# Tuning a minibinder against a bacterial glutamyl-tRNA amidotransferase

The starting design is a helical minibinder of 91 residues that lays its third and fourth helices against a bacterial glutamyl-tRNA amidotransferase, or possibly one domain of it. All structures and binding outcomes here are computed, and none comes from an assay.

Target: MSLKQQLTDAMKEAMKAKASERLSTIRLIRSAIKNREIDTREELDDQEVIAILGTLVKQRKESAQVYRDNQRLDLAEKEEAELLILQEFLPEPLSDEELVALIDEIIGELGATSMRDMGPVMKSVGERAQGRADGKKASGLVKARLAG

Starting binder: SLIEEIIKEVKILIKLAKDKNVKKAGRKLIKALKMSEKGEIEDDDLMDVMSPSLVTFEYDGEEKYADLVAKIKDLVYDLMLKILEEREARQ

The predicted pose of the binder on its target:
């Protein structure tokens, strides 16, 4: 079942449950997909939908942090609730074993040997994981491999 | 009609509310519902106004009119389900 179909089914369930926040979040996702499909004139595949979800997640994390920094916990909690709903539609995160394998592959490909290579390694990890890697966990694993 | 009933209740909410976000969401919702009566808005665009408006009413609303918000919510979900049923019947 495609992500677009999963979103449609979830929307219908949220309508039946009268779950206002969940429904609004799902419709936000569908609107972002519709706008991209209008711009590109092609239907999005699951990887393109995942990219949209990743962007929305990043935006919510950033907004929630800004609200917390300004002592607006009510608004931060609203953003964090939407974040949790968005995350339901993201693919399962990379396992620790998969993340380690990806990091080792990238280190080998770049010839990375020291902490000065940290930036290039982390950039490649971010590009290949496409939102499936915890940045803090990945950073720690890369440091462990490069520092020795 | 269901749309006319929603507009009536949202107008009462706007008069009672002190919160700017609730008032703004209410006015936007009334405008979209009136456009729907004239066939000037697509169903998905109408739903994209209705869903966030309910969230605003629930988050930024006050306890003193919580029963009115609950009534508006029920009416709006009745409209959303009616739109969904009509769309599926055409398929």
């Amino acid at each position: 079942m495609s992500l677009k179909q999963q979103l449609t089914d979830a929307m219908k369930e949220a309508m039946k449950a009268k779950a206002s926040e969940r429904l609004s979040t799902i419709r936000l996702i569908r609107s972002a997909i519709k706008n991209r499909e209008i711009d590109t004139r092609e239907e999005l595949d699951d990887q393109e939908v995942i990219a949209i979800l990743g962007t929305l997640v990043k935006q919510r994390k950033e907004s929630a942090q800004v609200y917390r920094d300004n002592q607006r916990l009510d608004l931060a909690e609203k953003e964090e609730a939407e974040l949790l709903i968005l995350q339901e539609f993201l693919p399962e995160p990379l396992s620790d074993e998969e993340l380690v394998a990806l990091i080792d592959e990238i280190i080998g490909e770049l010839g990375a040997t020291s902490m000065r290579d940290m930036g290039p390694v982390m950039k490649s990890v971010g590009e290949r994981a496409q939102g499936r890697a915890d940045g803090k966990k990945a950073s720690g694993l890369v440091k462990a491999r490069l520092a020795g | 009609s269901l749309i006319e009933e929603i507009i009536k209740e949202v107008k009462i909410l706007i008069k009672l509310a002190k919160d700017k976000n609730v008032k703004k969401a209410g006015r936007k919702l009334i405008k979209a519902l009136k456009m729907s009566e004239k066939g000037e808005i697509e169903d998905d665009d109408l739903m994209d106004v209705m869903s966030p408006s309910l969230v605003t009413f629930e988050y930024d609303g006050e306890e003193k009119y919580a029963d009115l918000v609950a009534k508006i919510k029920d009416l709006v979900y009745d409209l959303m389900l009616k739109i969904l049923e009509e769309r599926e019947a055409r398929q």

On binder helix 3, D44 and D48 form salt bridges with target R27, while V55, E58 and Y59 sit around target S20 and E21. On helix 4, Y77 nestles among target M15, K18 and L23, and L81 and L84 rest on target M15 and K12, respectively. Each step mutates the template, meaning the best design so far.

## 1. L to E at position 54

Binder L54, on helix 3, only grazes target S20. As a result of the mutation, predicted affinity decreases, and the template stays. The variant cannot be placed reliably on the target, so contacts offer no explanation. The leucine may help support the binder's own fold.

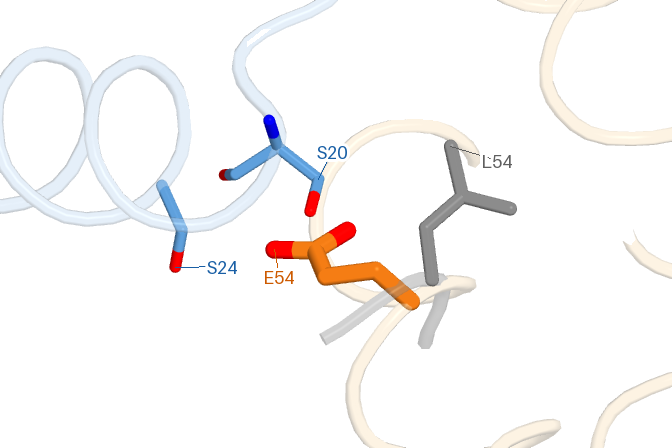
L to E at position 54 near target S20 and S24, with the old side chain gray, the new one orange and target residues blue. The close-ups each come from a single predicted structure, whose polar contacts are dashed; the description keeps to bonds found in a majority of the models.

## 2. P to R at position 52

Binder P52 lies within helix 3 and brushes target S24. Binding-wise, the variant is predicted to improve, and it becomes the template.

The arginine only skims target S24 and L28, and binder D45 loses its salt bridge to target K34. Since proline disrupts helical hydrogen bonding, the gain may come from a steadier helix.

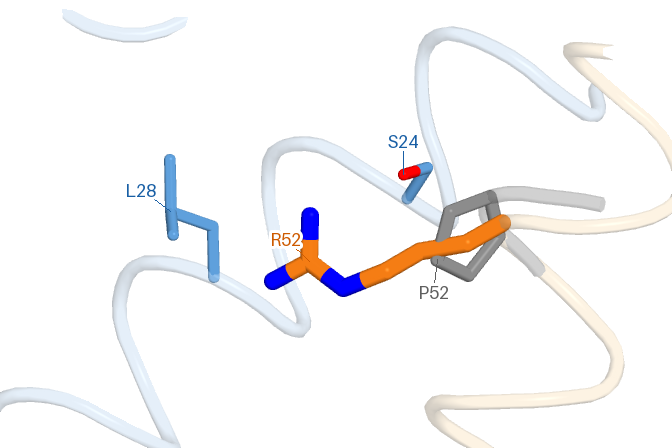
P to R at position 52, with target S24 and L28.

## 3. R to L at position 52, Y to I at 59, Y to M at 77

Binder R52 skims target S24 and L28, and Y59 leans on target K78. Besides its ring contacts, binder Y77 hydrogen-bonds to the backbone and side chain of target S20. With these mutations in place, the binder is predicted to underperform the template.

Methionine keeps the tyrosine's neighbors but loses its hydrogen bonds, while isoleucine still reaches target K78. The missing hydroxyl is a plausible cause, though it is not isolated here.

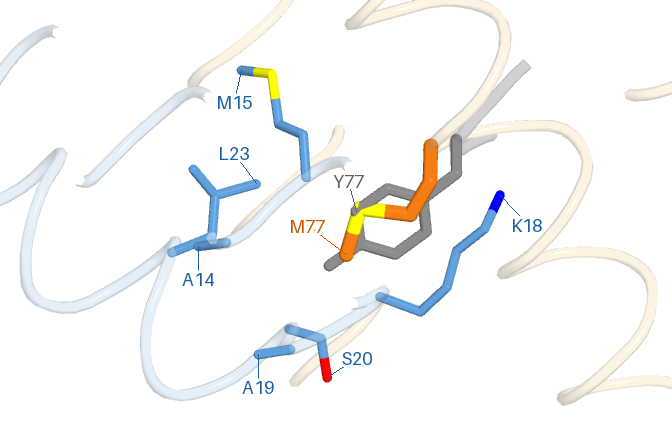
Y to M at position 77, with target M15, K18, S20 and L23.

## 4. D to N at position 48, Y to R at 59, L to F at 81, L to Y at 84

In that order, the old residues contact target R27, K78, M15 and K12. The variant's computed affinity increases, and all four mutations join the template.

Binder N48 trades a salt bridge for hydrogen bonds to target R27 and S31. F81 spans target M15 and K16, while Y84 covers target M11, K12 and M15 and hydrogen-bonds to that lysine. Broader rings probably suit this surface of methionines and lysine stems. They may offset binder R59 sitting near like-charged target K78, and binder E88 losing its salt bridge to target K12.

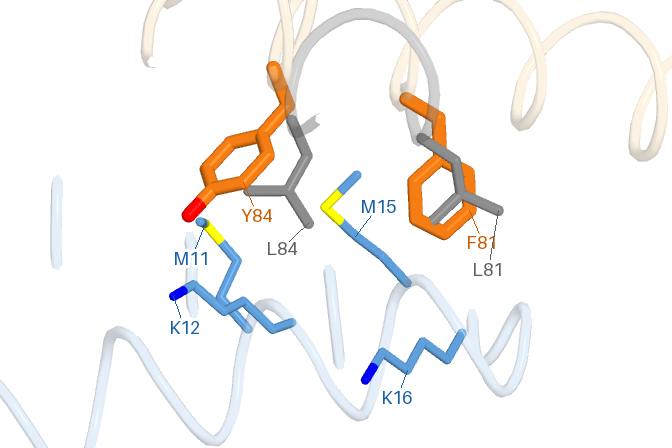
L to Y at position 84 and L to F at 81, with target M11, K12, M15 and K16.

## 5. R to Q at position 87

Binder R87, on helix 4, has no lasting contact with the target. As a result of the mutation, modelled affinity increases, and Q87 is carried forward. The glutamine finds no partner either, and binder E42 loses a salt bridge to target K34, so the contacts leave this gain unexplained.

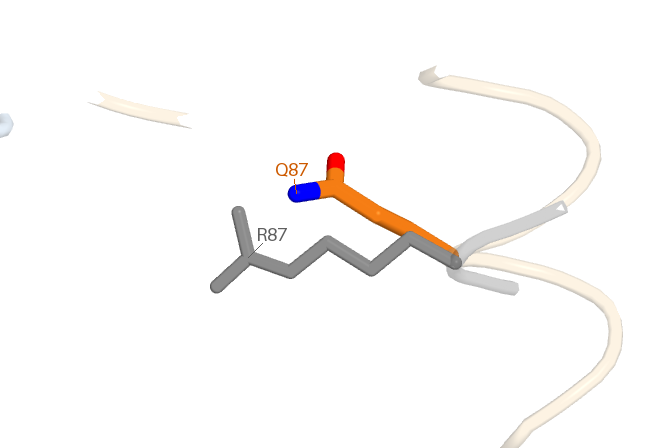
R to Q at position 87, with no target residue close enough to draw.

## 6. D to E at position 44, M to L at 47, K to Y at 73

Binder D44 pairs with target R27 and K34, and M47 lies against target M15 and R27. Binder K73 hydrogen-bonds to the backbone of target K18. Binding-wise, the variant is predicted to be severely impaired.

No dependable bound arrangement emerges. The longer acid may misalign the salt bridges, or tyrosine may fail to replace lysine's hydrogen bond.

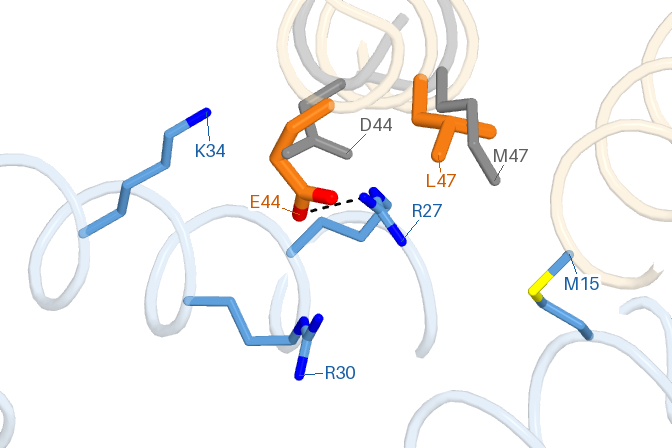
D to E at position 44 and M to L at 47, with target M15, R27, R30 and K34.

## 7. D to Q at position 44, M to D at 47, N to Y at 48, Y to F at 77

Binder D44, M47 and N48 all engage target R27, while the Y77 hydroxyl holds target S20. With these mutations in place, the binder is expected to fall far short of the template.

Its placement is uncertain. Rebuilding the surroundings of target R27 while deleting that hydroxyl probably disturbs both contact helices at once.

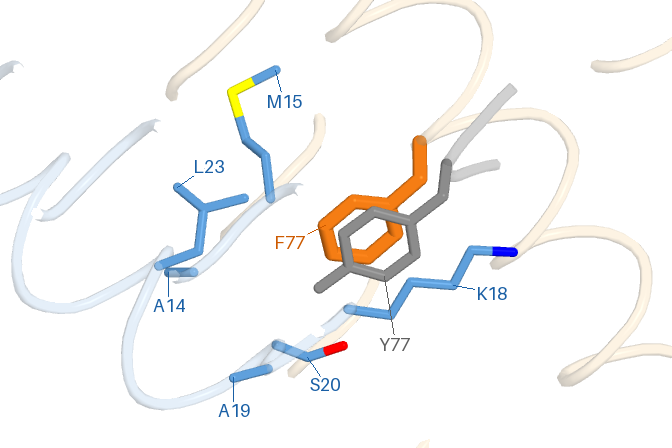
Y to F at position 77, with target M15, K18, S20 and L23.

## 8. N to D at position 48, E to M at 58, F to M at 81, Y to F at 84

Binder N48 hydrogen-bonds to target R27 and S31, E58 to target S20, and Y84 to target K12. Binder F81 covers target M15 and K16. The variant's predicted affinity drops sharply.

Binder D48 regains its salt bridge to target R27, and F84 keeps the ring contacts. However, those hydrogen bonds all vanish, and M81 misses target K16. This suggests that nonpolar contact and added salt bridges cannot replace well-placed polar groups here.

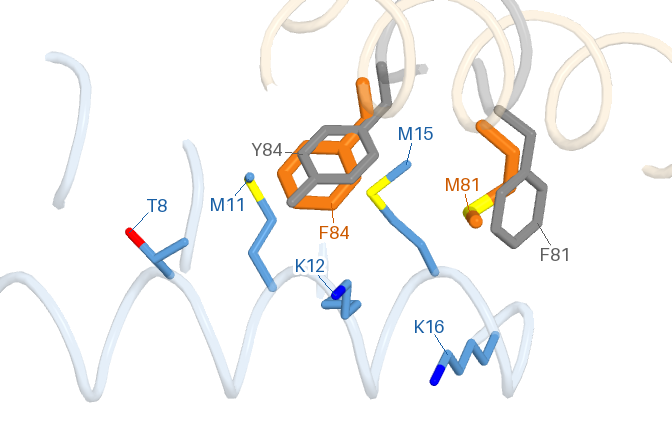
Y to F at position 84 and F to M at 81, with target M11, K12, M15 and K16.

## 9. E to K at position 88

Binder E88 now makes only glancing contact with target K12. As a result of the charge reversal, computed affinity decreases. The new lysine has no stable partner. An acid probably complements this lysine-rich patch even at a distance, whereas a base is repelled.

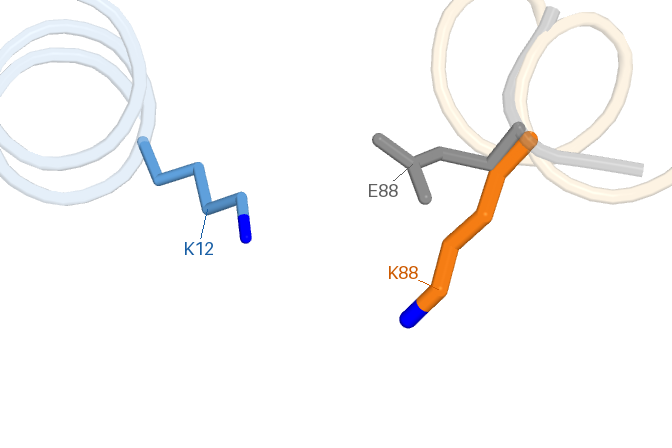
E to K at position 88, with target K12.

## 10. M to V at position 47, R to E at 59, F to L at 81

Binder M47 and F81 both touch target M15. Binder R59 rests on target K78 and hydrogen-bonds to the backbone of target D74. Binding-wise, the variant is heavily impaired in the prediction.

It settles into no trustworthy position. Smaller side chains may leave target M15 poorly covered, although the charge reversal could also contribute.

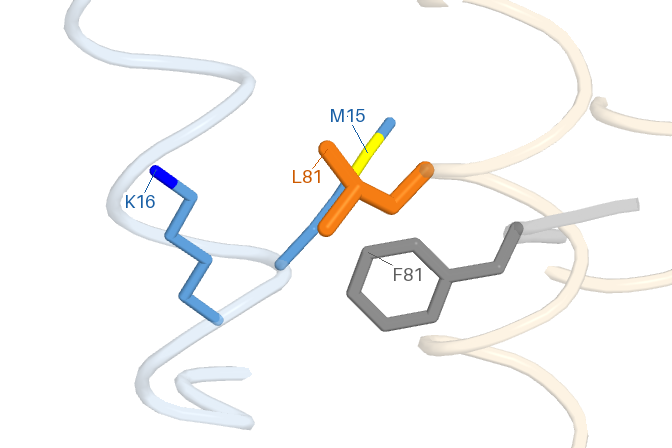
F to L at position 81, with target M15 and K16.

## 11. R to Y at position 52, L to Q at 54, R to L at 59, F to E at 81

In the current template, binder R52 hydrogen-bonds to target S24 and pairs with target E82. Binder L54 grazes target S20, R59 meets target D74 and K78, and F81 covers target M15 and K16. With these mutations in place, the binder is predicted to trail the template badly.

The new contacts cannot be read with confidence. Putting a charge against target M15 and removing the arginines' polar bonds are both plausible costs.

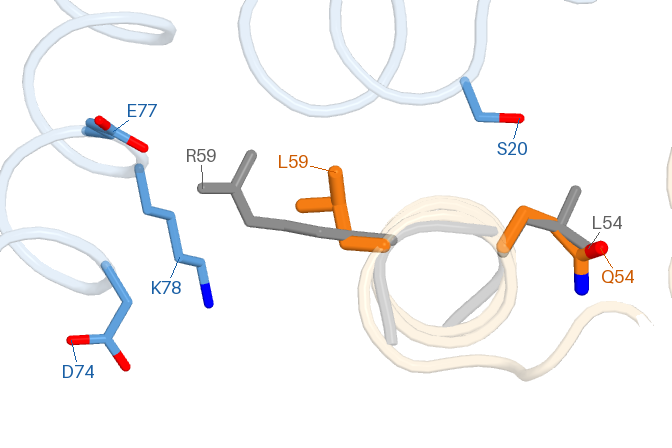
R to L at position 59 and L to Q at 54, laid onto the template's pose near target S20, D74, E77 and K78.

## 12. Y to Q at position 77

Binder Y77 sits among target M15, K18 and L23 and hydrogen-bonds to target S20. The variant's modelled affinity falls steeply.

Glutamine keeps only the contact with target K18. This lone mutation shows how much the position matters, and it suggests that polarity is not enough. The ring likely fills the space while holding its hydroxyl within reach of the serine.

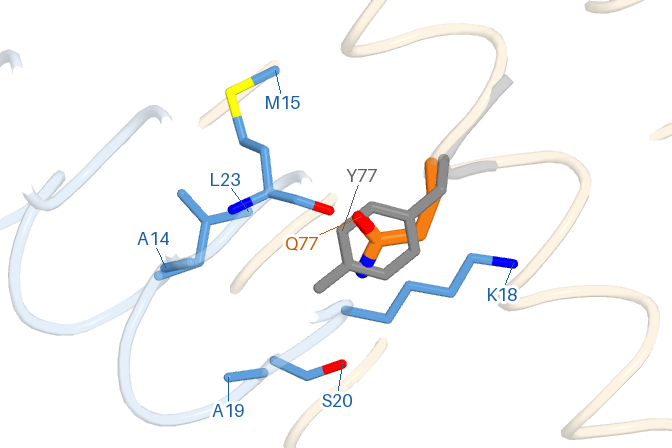
Y to Q at position 77, with target M15, K18, S20 and L23.

## 13. M to L at position 47

Binder M47 lies against target M15 and R27. After the mutation, predicted affinity roughly holds, and the template keeps methionine.

Leucine retains only the contact with target R27, which apparently suffices. The loss in step 6 therefore more likely reflects binder position 44 or 73, or the combination.

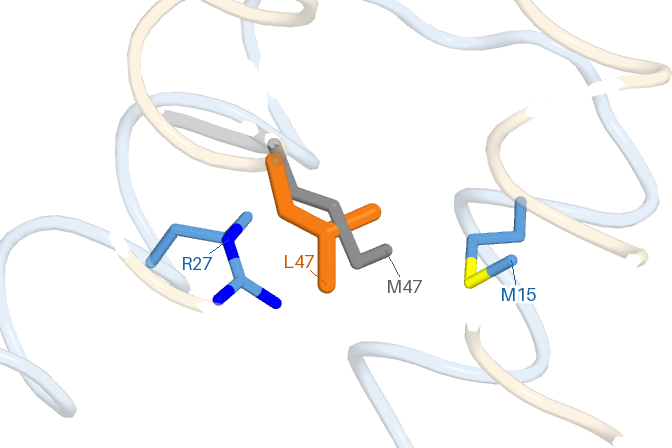
M to L at position 47, with target M15 and R27.

## 14. E to D at position 4

Binder E4, on helix 1, has no persistent target contact. Binding-wise, the variant is predicted to be essentially unchanged, so the template stays. Aspartate keeps the charge and also lies off the interface, which probably explains the indifference.

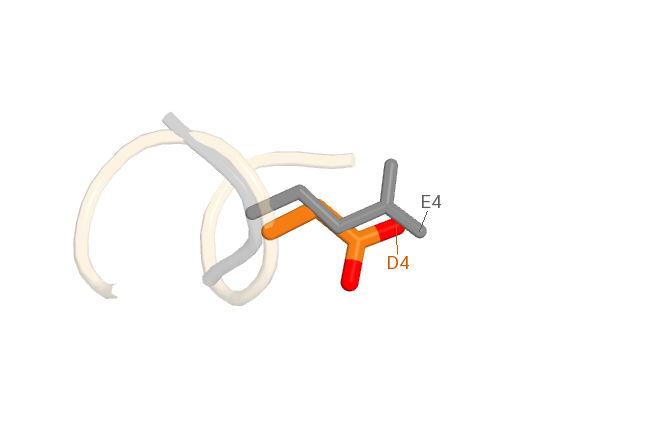
E to D at position 4, with no target residue near enough to show.

## 15. L to S at position 54, V to T at 55, Y to D at 77, Y to Q at 84

Binder L54, V55 and Y77 gather around target S20, while Y84 covers target M11, K12 and M15. With these mutations in place, the binder is expected to underperform the template by a wide margin.

No clear binding mode is found. Replacing both rings and two aliphatic side chains with polar ones probably strips away much of the nonpolar contact surface.

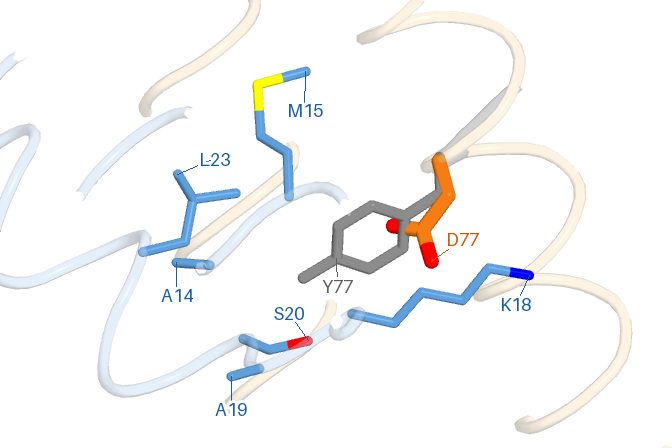
Y to D at position 77, laid onto the template's pose beside target M15, K18, S20 and L23.

## 16. D to R at position 44, N to S at 48, R to I at 52, V to I at 55

Binder D44 and N48 hold target R27, R52 reaches target S24 and E82, and V55 touches target S20 and E21. The variant's computed affinity decreases greatly.

Its position on the target is unresolved. An arginine facing target R27 and K34 would likely turn attraction into repulsion, but the other mutations may share the blame.

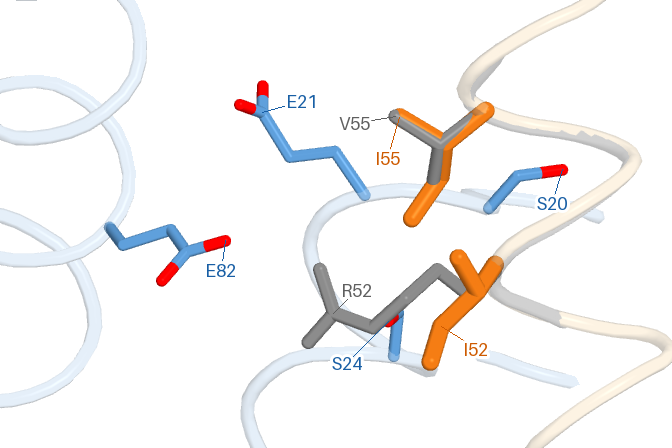
V to I at position 55 and R to I at 52, laid onto the template's pose near target S20, E21, S24 and E82.

## 17. E to D at position 4, I to K at 12, E to D at 85

Binder E4 and I12 on helix 1, and E85 on helix 4, make no sustained target contact. As a result of these mutations, predicted affinity increases, and the variant becomes the template.

The new residues also stay off the target. Binder E42 regains its salt bridge to target K34, but the contacts do not show how the mutations produce the gain.

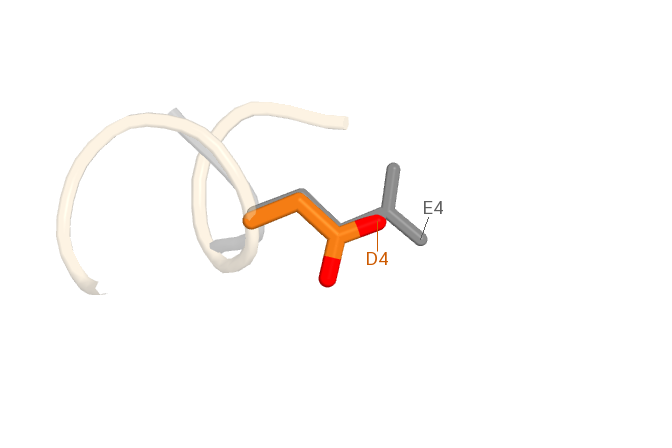
E to D at position 4, with no target residue within drawing range.

## What this target wants from a binder

The design from step 17 is the best overall. It is predicted to bind far better than the start, and its interface is modelled with confidence. It carries D4, K12, N48, R52, R59, F81, Y84, D85 and Q87.

Final binder: SLIDEIIKEVKKLIKLAKDKNVKKAGRKLIKALKMSEKGEIEDDDLMNVMSRSLVTFERDGEEKYADLVAKIKDLVYDLMFKIYDEQEARQ

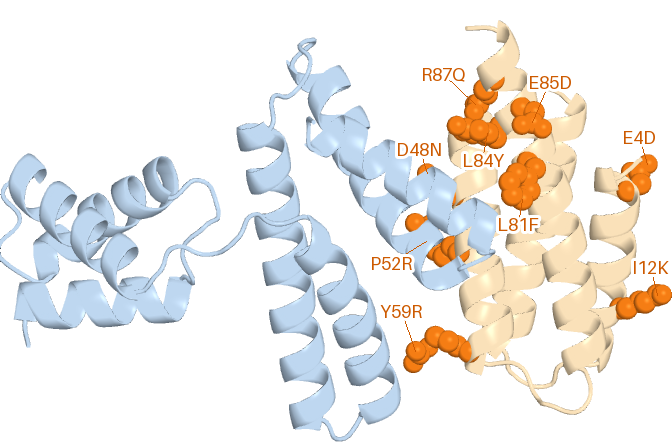
The final complex, with the target pale blue, the binder pale orange and side chains that differ from the start as orange spheres.

On binder helix 4, the predictions favor tyrosine at 77, with its ring among target M15, K18 and L23 and its hydroxyl on target S20. They also favor phenylalanine at 81 and tyrosine at 84 around target M15, although these were only changed alongside other positions.

On helix 3, the favored designs offer aspartate at 44 to target R27 and K34, asparagine at 48 to target R27 and S31, and glutamate at 58 to target S20. That evidence also comes from grouped mutations. Methionine or leucine serves at binder position 47, and arginine is preferred over proline at 52.

The predictions argue against glutamate at binder position 54, lysine at 88, and trading the interface rings for small polar side chains. Positions without direct contacts, such as 87, can also shift predicted binding, so they deserve attention too.